Side-chain replacements in an antibody Fv against a bacterial translation elongation factor-like protein

The site on this bacterial translation elongation factor-like protein posed a mixed chemical problem. Its short strands and loops set valines and threonines among glutamates and lysines, so a binder had to cover small nonpolar patches while accommodating charges of both signs.

Target sequence: MKEQKPIGEVTHFYGHLGVAIVKFNKVVTVGTTLRFKGATTDFEETVGSMQYDHKSVEGAKKGQEVGLKVKQKAREGDLVFQV

Starting Fv: VH: DVQLQESGPSLVKPSQTLSLTCSVTGDSIDNLVLSWIRKFPGNRLEYMGYVYLEDDKGYNPSLKSRISITRDTSKNQYYLDLNSVTTEDTATYYCANMAGDYWGQGTLVTVSA VL: DIVLTQSPATLSVTPGNSVSLSCRASQSIRDNLHWYQQKSHESPRLLIKAASERLSGIPSRFSGSGSGTDFTLSINSVETEDFGMYFCQQVRNQIYTFGGGTKLEIK

All structures were computed, and every change in binding reflects how a model judged the predicted interface, with nothing measured. Binder residues are marked VH or VL and numbered sequentially along each chain, and unmarked residues belong to the target. Each mutant was built from and compared with the reference, the best design up to that point.

Per the model, glutamate in place of VH Asp56 probably boosted affinity. Both residues, in CDR-H2, packed against Val27. The extra methylene may have offered the valine more nonpolar surface at the same charge, although no new contact showed this. The mutant became the reference.

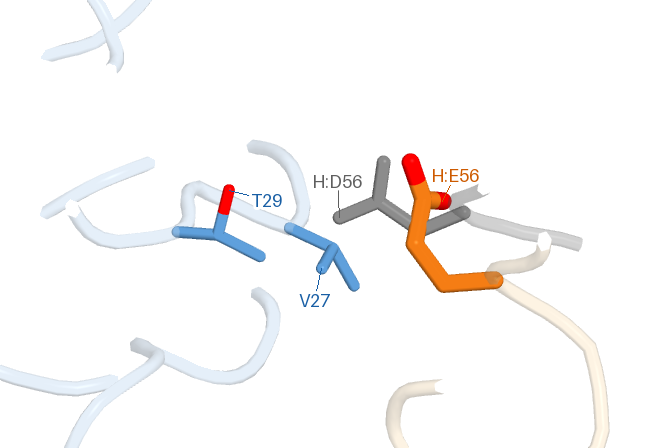
Glutamate (orange, new) in place of VH Asp56 (gray, old), with target Val27 and Thr29 in blue. Here and below, any dashes link polar atoms that lie close in one sampled model; only those that persist from model to model count as bonds in the text.

Bearing tryptophan in place of VH Ala99, the binder was predicted to bind much less strongly. The backbone of this CDR-H3 alanine had hydrogen-bonded to Glu58, and the mutant had no reliable bound structure. A bulky indole probably could not fit where the main chain came so close to the target.

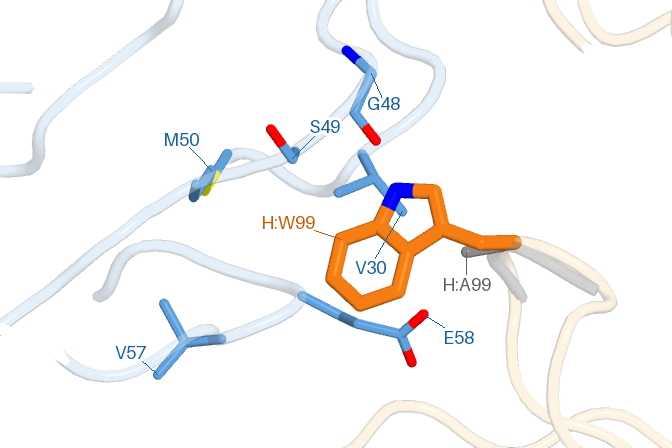
Tryptophan in place of VH Ala99, overlaid on the earlier pose, with Val30, Met50, Val57 and Glu58.

The next mutant combined tryptophan in place of VH Tyr52, proline in place of VL Arg92 and glutamine in place of VL Asn93, and was probably indistinguishable from the reference in predicted binding. The tryptophan kept the tyrosine's packing on Val27, Thr29 and Gly59 and reached Ala60, but lacked its hydrogen bond to the Gly59 backbone. Both CDR-L3 positions were marginal to the interface before and after, and VL Glu53 lost its salt bridge to Lys71. Gains and losses may have cancelled, and the reference stayed.

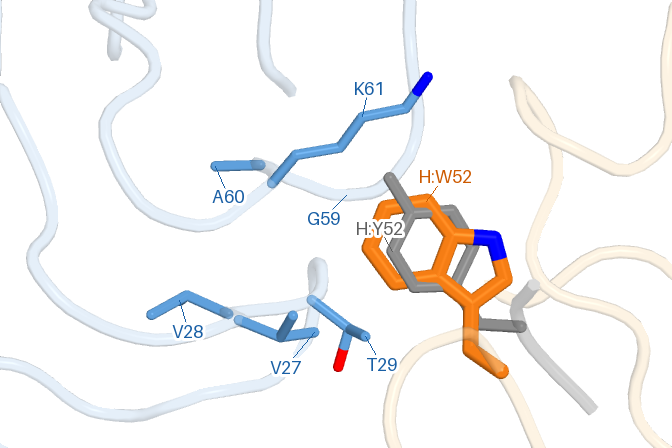
Tryptophan in place of VH Tyr52, with Val27, Thr29, Gly59 and Ala60.

Alanine in place of VH Leu32 seemed to hurt predicted binding badly. The leucine, in CDR-H1, had packed against Glu58, and without it the model could not place the binder with confidence. Its bulk may have supported the loop, whose flanking residues both hydrogen-bonded to Glu58.

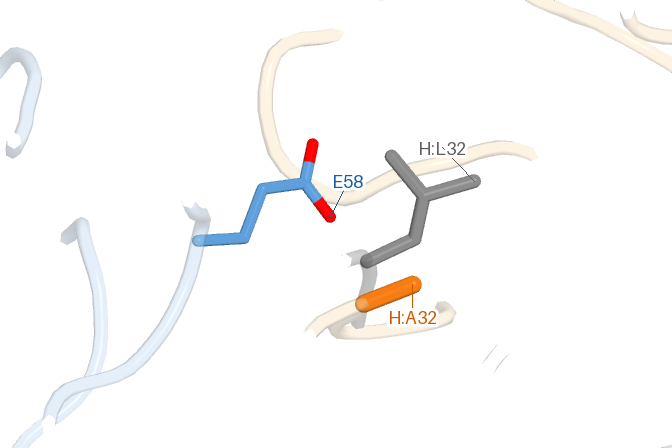
Alanine in place of VH Leu32, with Glu58.

Carrying leucine in place of VH Tyr52, serine in place of VH Asn97 and arginine in place of VL Glu53, the binder was severely impaired in modelled binding. No dependable complex emerged. The replacements removed, respectively, the ring lying on Val27, Thr29 and Gly59, an amide bonded to Glu58, and an acid paired with Lys71. Their shares of the damage could not be separated.

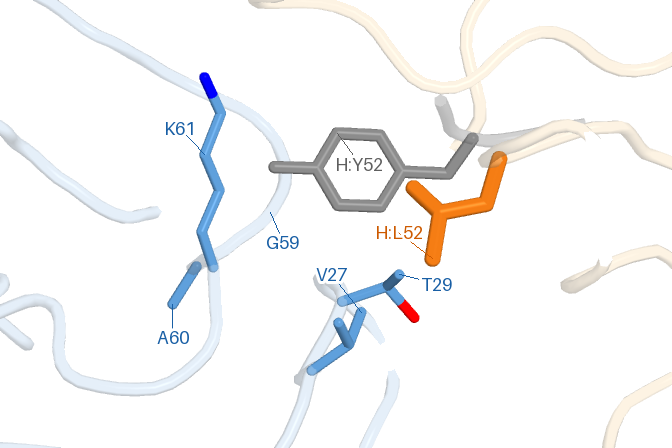
Leucine in place of VH Tyr52, overlaid on the earlier pose, with Val27, Thr29 and Gly59.

According to the model, phenylalanine in place of VH Tyr52 probably left affinity about the same. The ring still covered Val27, Thr29 and Gly59, while the hydrogen bond to the Gly59 backbone disappeared with the hydroxyl. Packing therefore appeared to matter more than that bond. The reference kept its tyrosine.

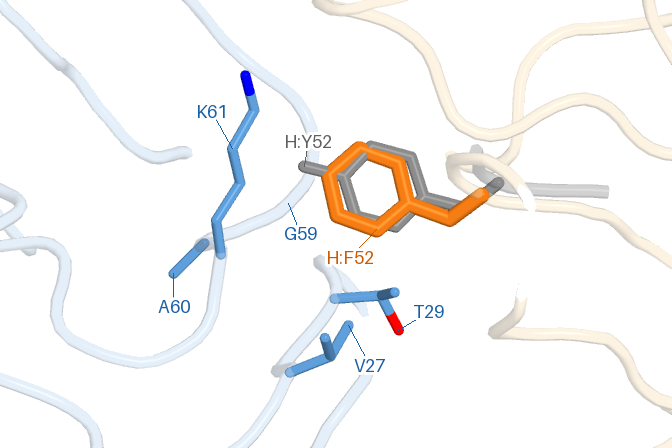
Phenylalanine in place of VH Tyr52, with Val27, Thr29 and Gly59.

With threonine in place of VH Val33, the binder was expected to hold the target far more weakly. The valine had packed against Thr29 and Glu58 and bonded to Glu58 through its backbone, whereas the mutant had no convincing pose. Threonine is nearly the same shape, so the likely cost was a hydroxyl where a methyl had been tucked away.

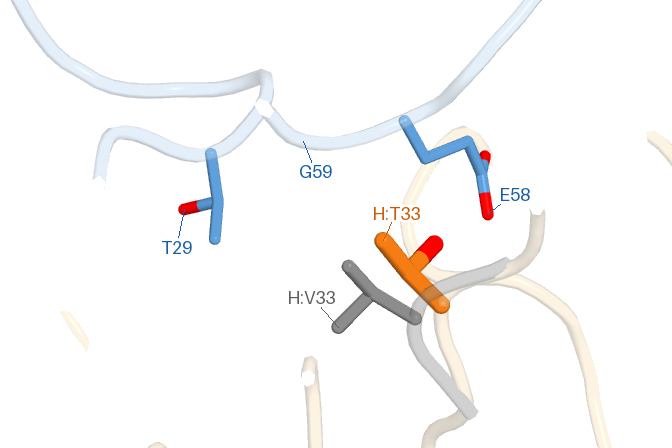
Threonine in place of VH Val33, overlaid on the earlier pose, with Thr29, Glu58 and Gly59.

Histidine in place of VL Arg30 gave a mutant modelled as probably looser than the reference. The CDR-L1 arginine had packed on Glu44 and formed a salt bridge with it, while the shorter, mostly neutral histidine only grazed it. Hydrogen bonds appeared from the VL Arg92 backbone to Thr33 and from VL Gln94 to Thr29 and Thr32. The lost charge pair may have outweighed them in this setting.

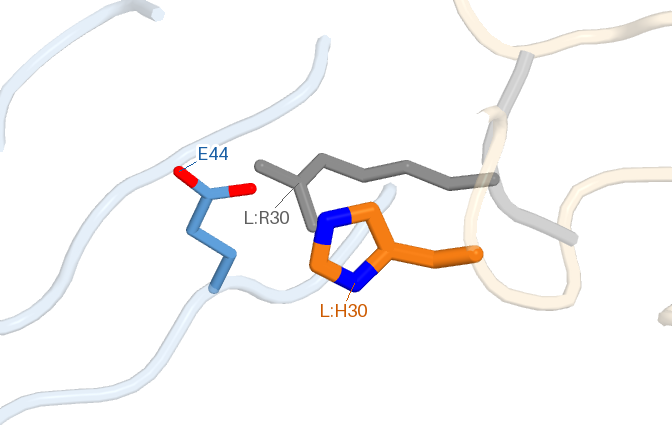
Histidine in place of VL Arg30, with Glu44.

Histidine in place of VH Val33 appeared very harmful to computed binding. The valine's contacts with Thr29 and Glu58 again gave way to an uncertain placement. With the threonine result, this suggested a preference for a compact, nonpolar side chain.

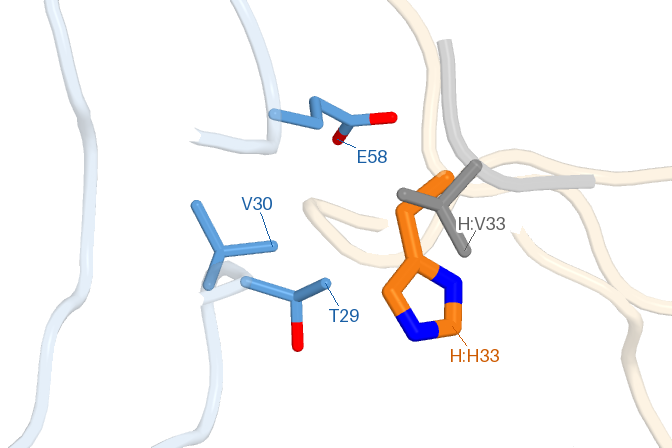
Histidine in place of VH Val33, with Thr29, Val30 and Glu58.

With tyrosine in place of VH Asn97, predicted binding fell far below that of the reference. The CDR-H3 asparagine had both packed against Glu58 and hydrogen-bonded to it, and the mutant yielded no trustworthy complex. A long, rigid phenol was probably unable to reproduce the amide's close fit.

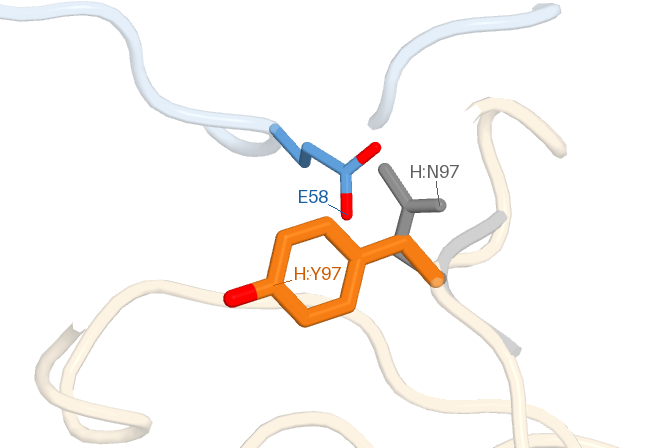
Tyrosine in place of VH Asn97, overlaid on the earlier pose, with Glu58.

The model indicated that lysine in place of VH Asn31 probably lowered affinity sharply. The asparagine had rested on Val57 and shared a main-chain hydrogen bond with Glu58. Lysine could in principle keep that bond, yet no secure pose was found, and the contacts did not explain why.

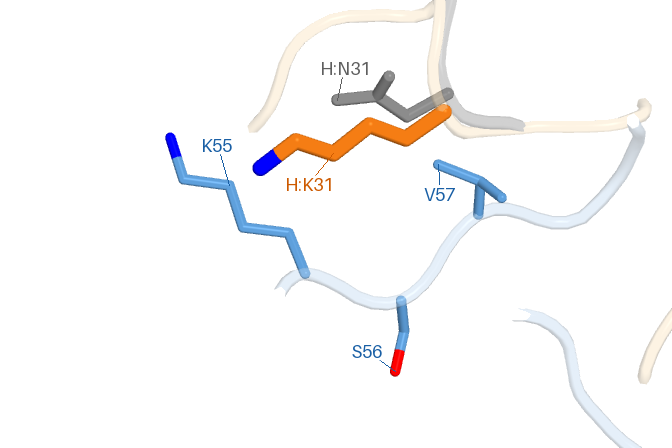
Lysine in place of VH Asn31, with Lys55, Ser56 and Val57.

Bearing arginine in place of VH Asn31, serine in place of VL Arg30 and glutamate in place of VL Asp31, the binder was predicted to bind more strongly. The arginine kept the Val57 packing and the main-chain bond to Glu58, and also packed on Lys55 despite their like charges. The serine gave up the salt bridge to Glu44, while the glutamate preserved the one to Lys71. Elsewhere, VL Arg92 gained hydrogen bonds to Thr33, VH Leu53 moved its packing from Lys61 to Val27, and VL Glu53 let go of Lys71.

No single replacement could be credited. Still, positive charge alone seemed unable to explain the lysine result, and VL Arg30 appeared dispensable here, perhaps because VL Arg92 also paired with Glu44. This mutant became the reference.

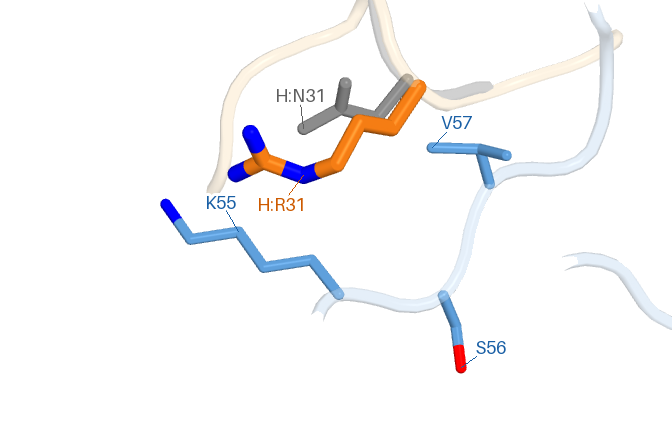
Arginine in place of VH Asn31, with Lys55, Ser56 and Val57.

Alanine in place of VH Leu32, made again on this background, was probably far looser than the reference in the prediction. The leucine now only brushed Glu58, yet its removal once more left the binder without a settled position. That strengthened the inference that it shaped CDR-H1.

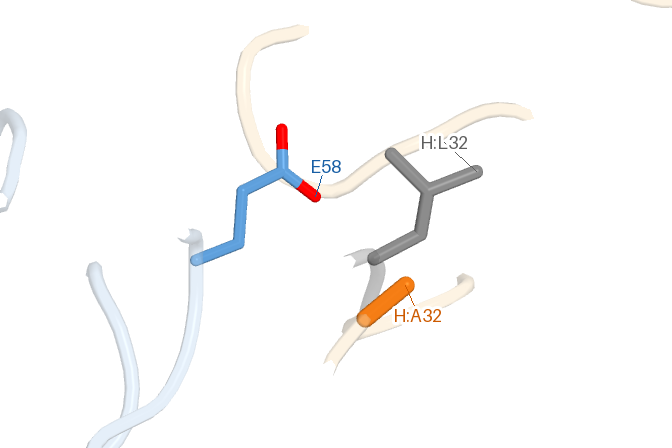
Alanine in place of VH Leu32, overlaid on the earlier pose, with Glu58.

Glycine in place of VL Asn32, histidine in place of VL Asn93 and histidine in place of VL Tyr96 together seemed to hurt modelled binding. Glycine could not reproduce the asparagine's hydrogen bond and packing with Thr46. Neither histidine held a steady contact, where VL Tyr96 had packed on Gly31 and VL Asn93 had grazed Gly31 and Thr33. VL Gln94 also lost its packing on Gly31, though VH Leu32 regained its own on Glu58. The thinner VL interface plausibly explained the decline.

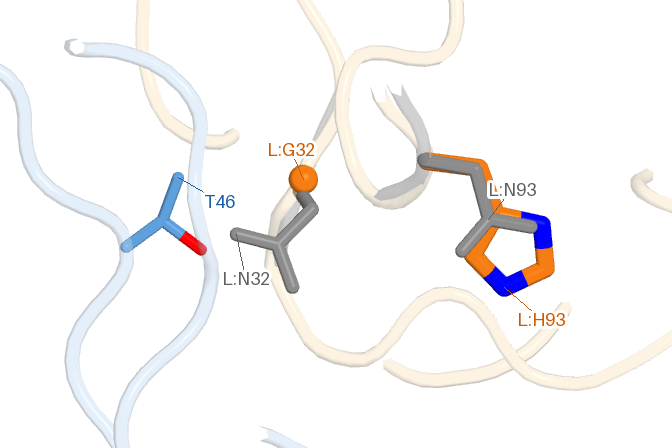
Glycine in place of VL Asn32 and histidine in place of VL Asn93, with Thr46 and the old binder overlaid on the new pose.

Carrying phenylalanine in place of VH Tyr50, alanine in place of VL Asn32 and serine in place of VL Arg92, the binder was greatly impaired in predicted binding and could not be placed reliably. The tyrosine had scarcely reached Thr29, but the asparagine had bonded to Thr46, and the arginine had engaged both Thr33 and Glu44. Removing these polar links together was a likely cause, though none was tested alone.

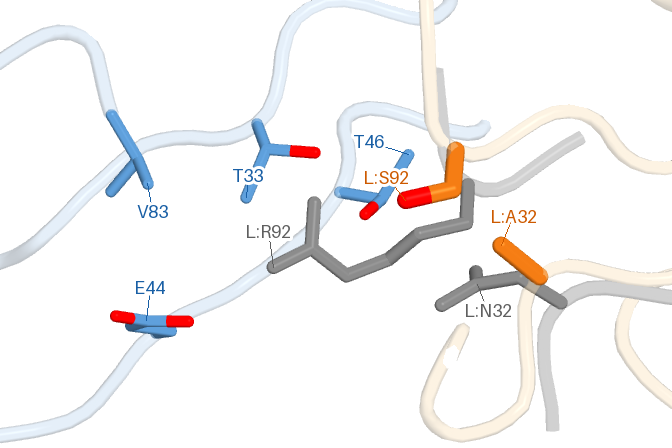
Serine in place of VL Arg92 and alanine in place of VL Asn32, with Thr33, Glu44, Thr46 and Val83.

Per the model, lysine in place of VH Met98 probably raised affinity. The CDR-H3 methionine had only packed on Val30. Lysine kept that packing and added a hydrogen bond to the Val30 backbone, so its hydrocarbon stem apparently stood in for methionine while its amine supplied a donor. It was carried into the new reference.

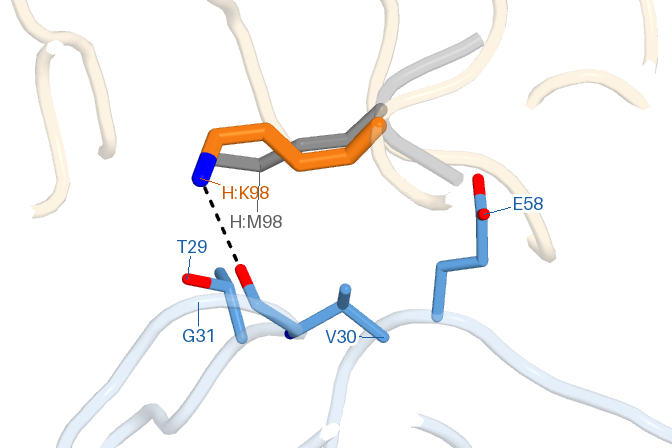
Lysine in place of VH Met98, with Thr29, Val30, Gly31 and Glu58.

With proline in place of VH Arg31, the binder was computed to bind much less strongly. The arginine had packed on Val57 and bonded main chain to main chain with Glu58, and the mutant had no credible pose. Proline restricts the backbone and lacks an amide hydrogen, either of which could have disrupted that arrangement.

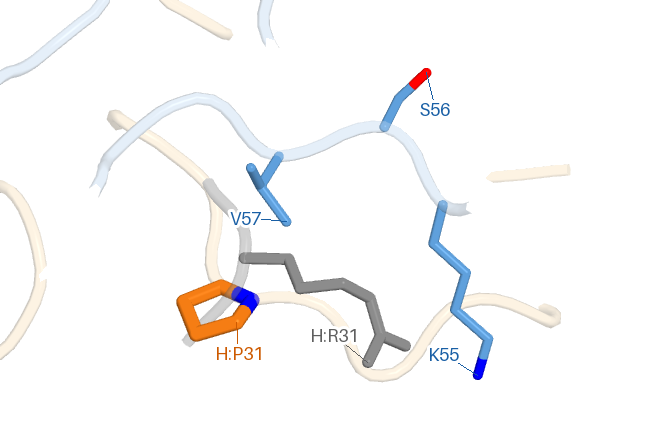
Proline in place of VH Arg31, overlaid on the earlier pose, with Lys55, Ser56 and Val57.

A mutant with threonine in place of VH Leu53, threonine in place of VH Asn97 and asparagine in place of VL Tyr96 was predicted to be looser than the reference. VH Thr97 hardly reached Glu58, losing the asparagine's hydrogen bond. The other replacements gave up light contacts, with Val27 and Lys61 in VH and with Val30 and Gly31 in VL. VH Lys98 also lost its bond to Val30. New links from VH Asp30 and VH Tyr52 to Lys61 apparently did not compensate.

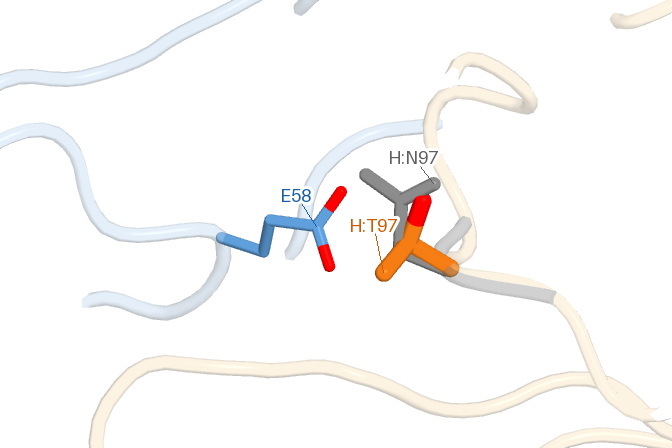
Threonine in place of VH Asn97, with Glu58.

The best design was the reference that introduced VH Lys98, which also carried VH Arg31, VH Glu56, VL Ser30 and VL Glu31. It was predicted to bind far better than the starting Fv, with moderate confidence in the modelled interface.

Final Fv: VH: DVQLQESGPSLVKPSQTLSLTCSVTGDSIDRLVLSWIRKFPGNRLEYMGYVYLEDEKGYNPSLKSRISITRDTSKNQYYLDLNSVTTEDTATYYCANKAGDYWGQGTLVTVSA VL: DIVLTQSPATLSVTPGNSVSLSCRASQSISENLHWYQQKSHESPRLLIKAASERLSGIPSRFSGSGSGTDFTLSINSVETEDFGMYFCQQVRNQIYTFGGGTKLEIK

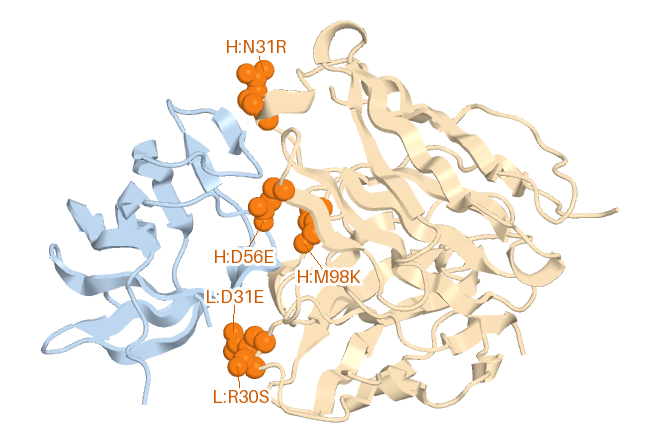
The final complex, with the target pale blue, the binder pale orange and side chains that differ from the start as orange spheres.

Overall, the predictions favored a close fit around Glu58, held by the backbones of VH residues 31, 33 and 99 and the amide of VH Asn97. They preferred leucine at VH 32, compact nonpolar valine at VH 33 and small alanine at VH 99. Around Val27, Thr29 and Val30, they favored an aromatic ring at VH 52, glutamate over aspartate at VH 56, and lysine at VH 98 to combine packing with a backbone hydrogen bond.

On the VL side, the favored design paired Glu31 of VL with Lys71, VL Asn32 with Thr46, VL Arg92 with Thr33 and Glu44, and VL Gln94 with Thr29 and Thr32. VH Arg31, VL Ser30 and VL Glu31 were supported only as a set. The predictions argued against bulky rings at VH 97 or 99, shrinking VH 32, polar side chains at VH 33, lysine or proline at VH 31, and stripping several VL contacts at once.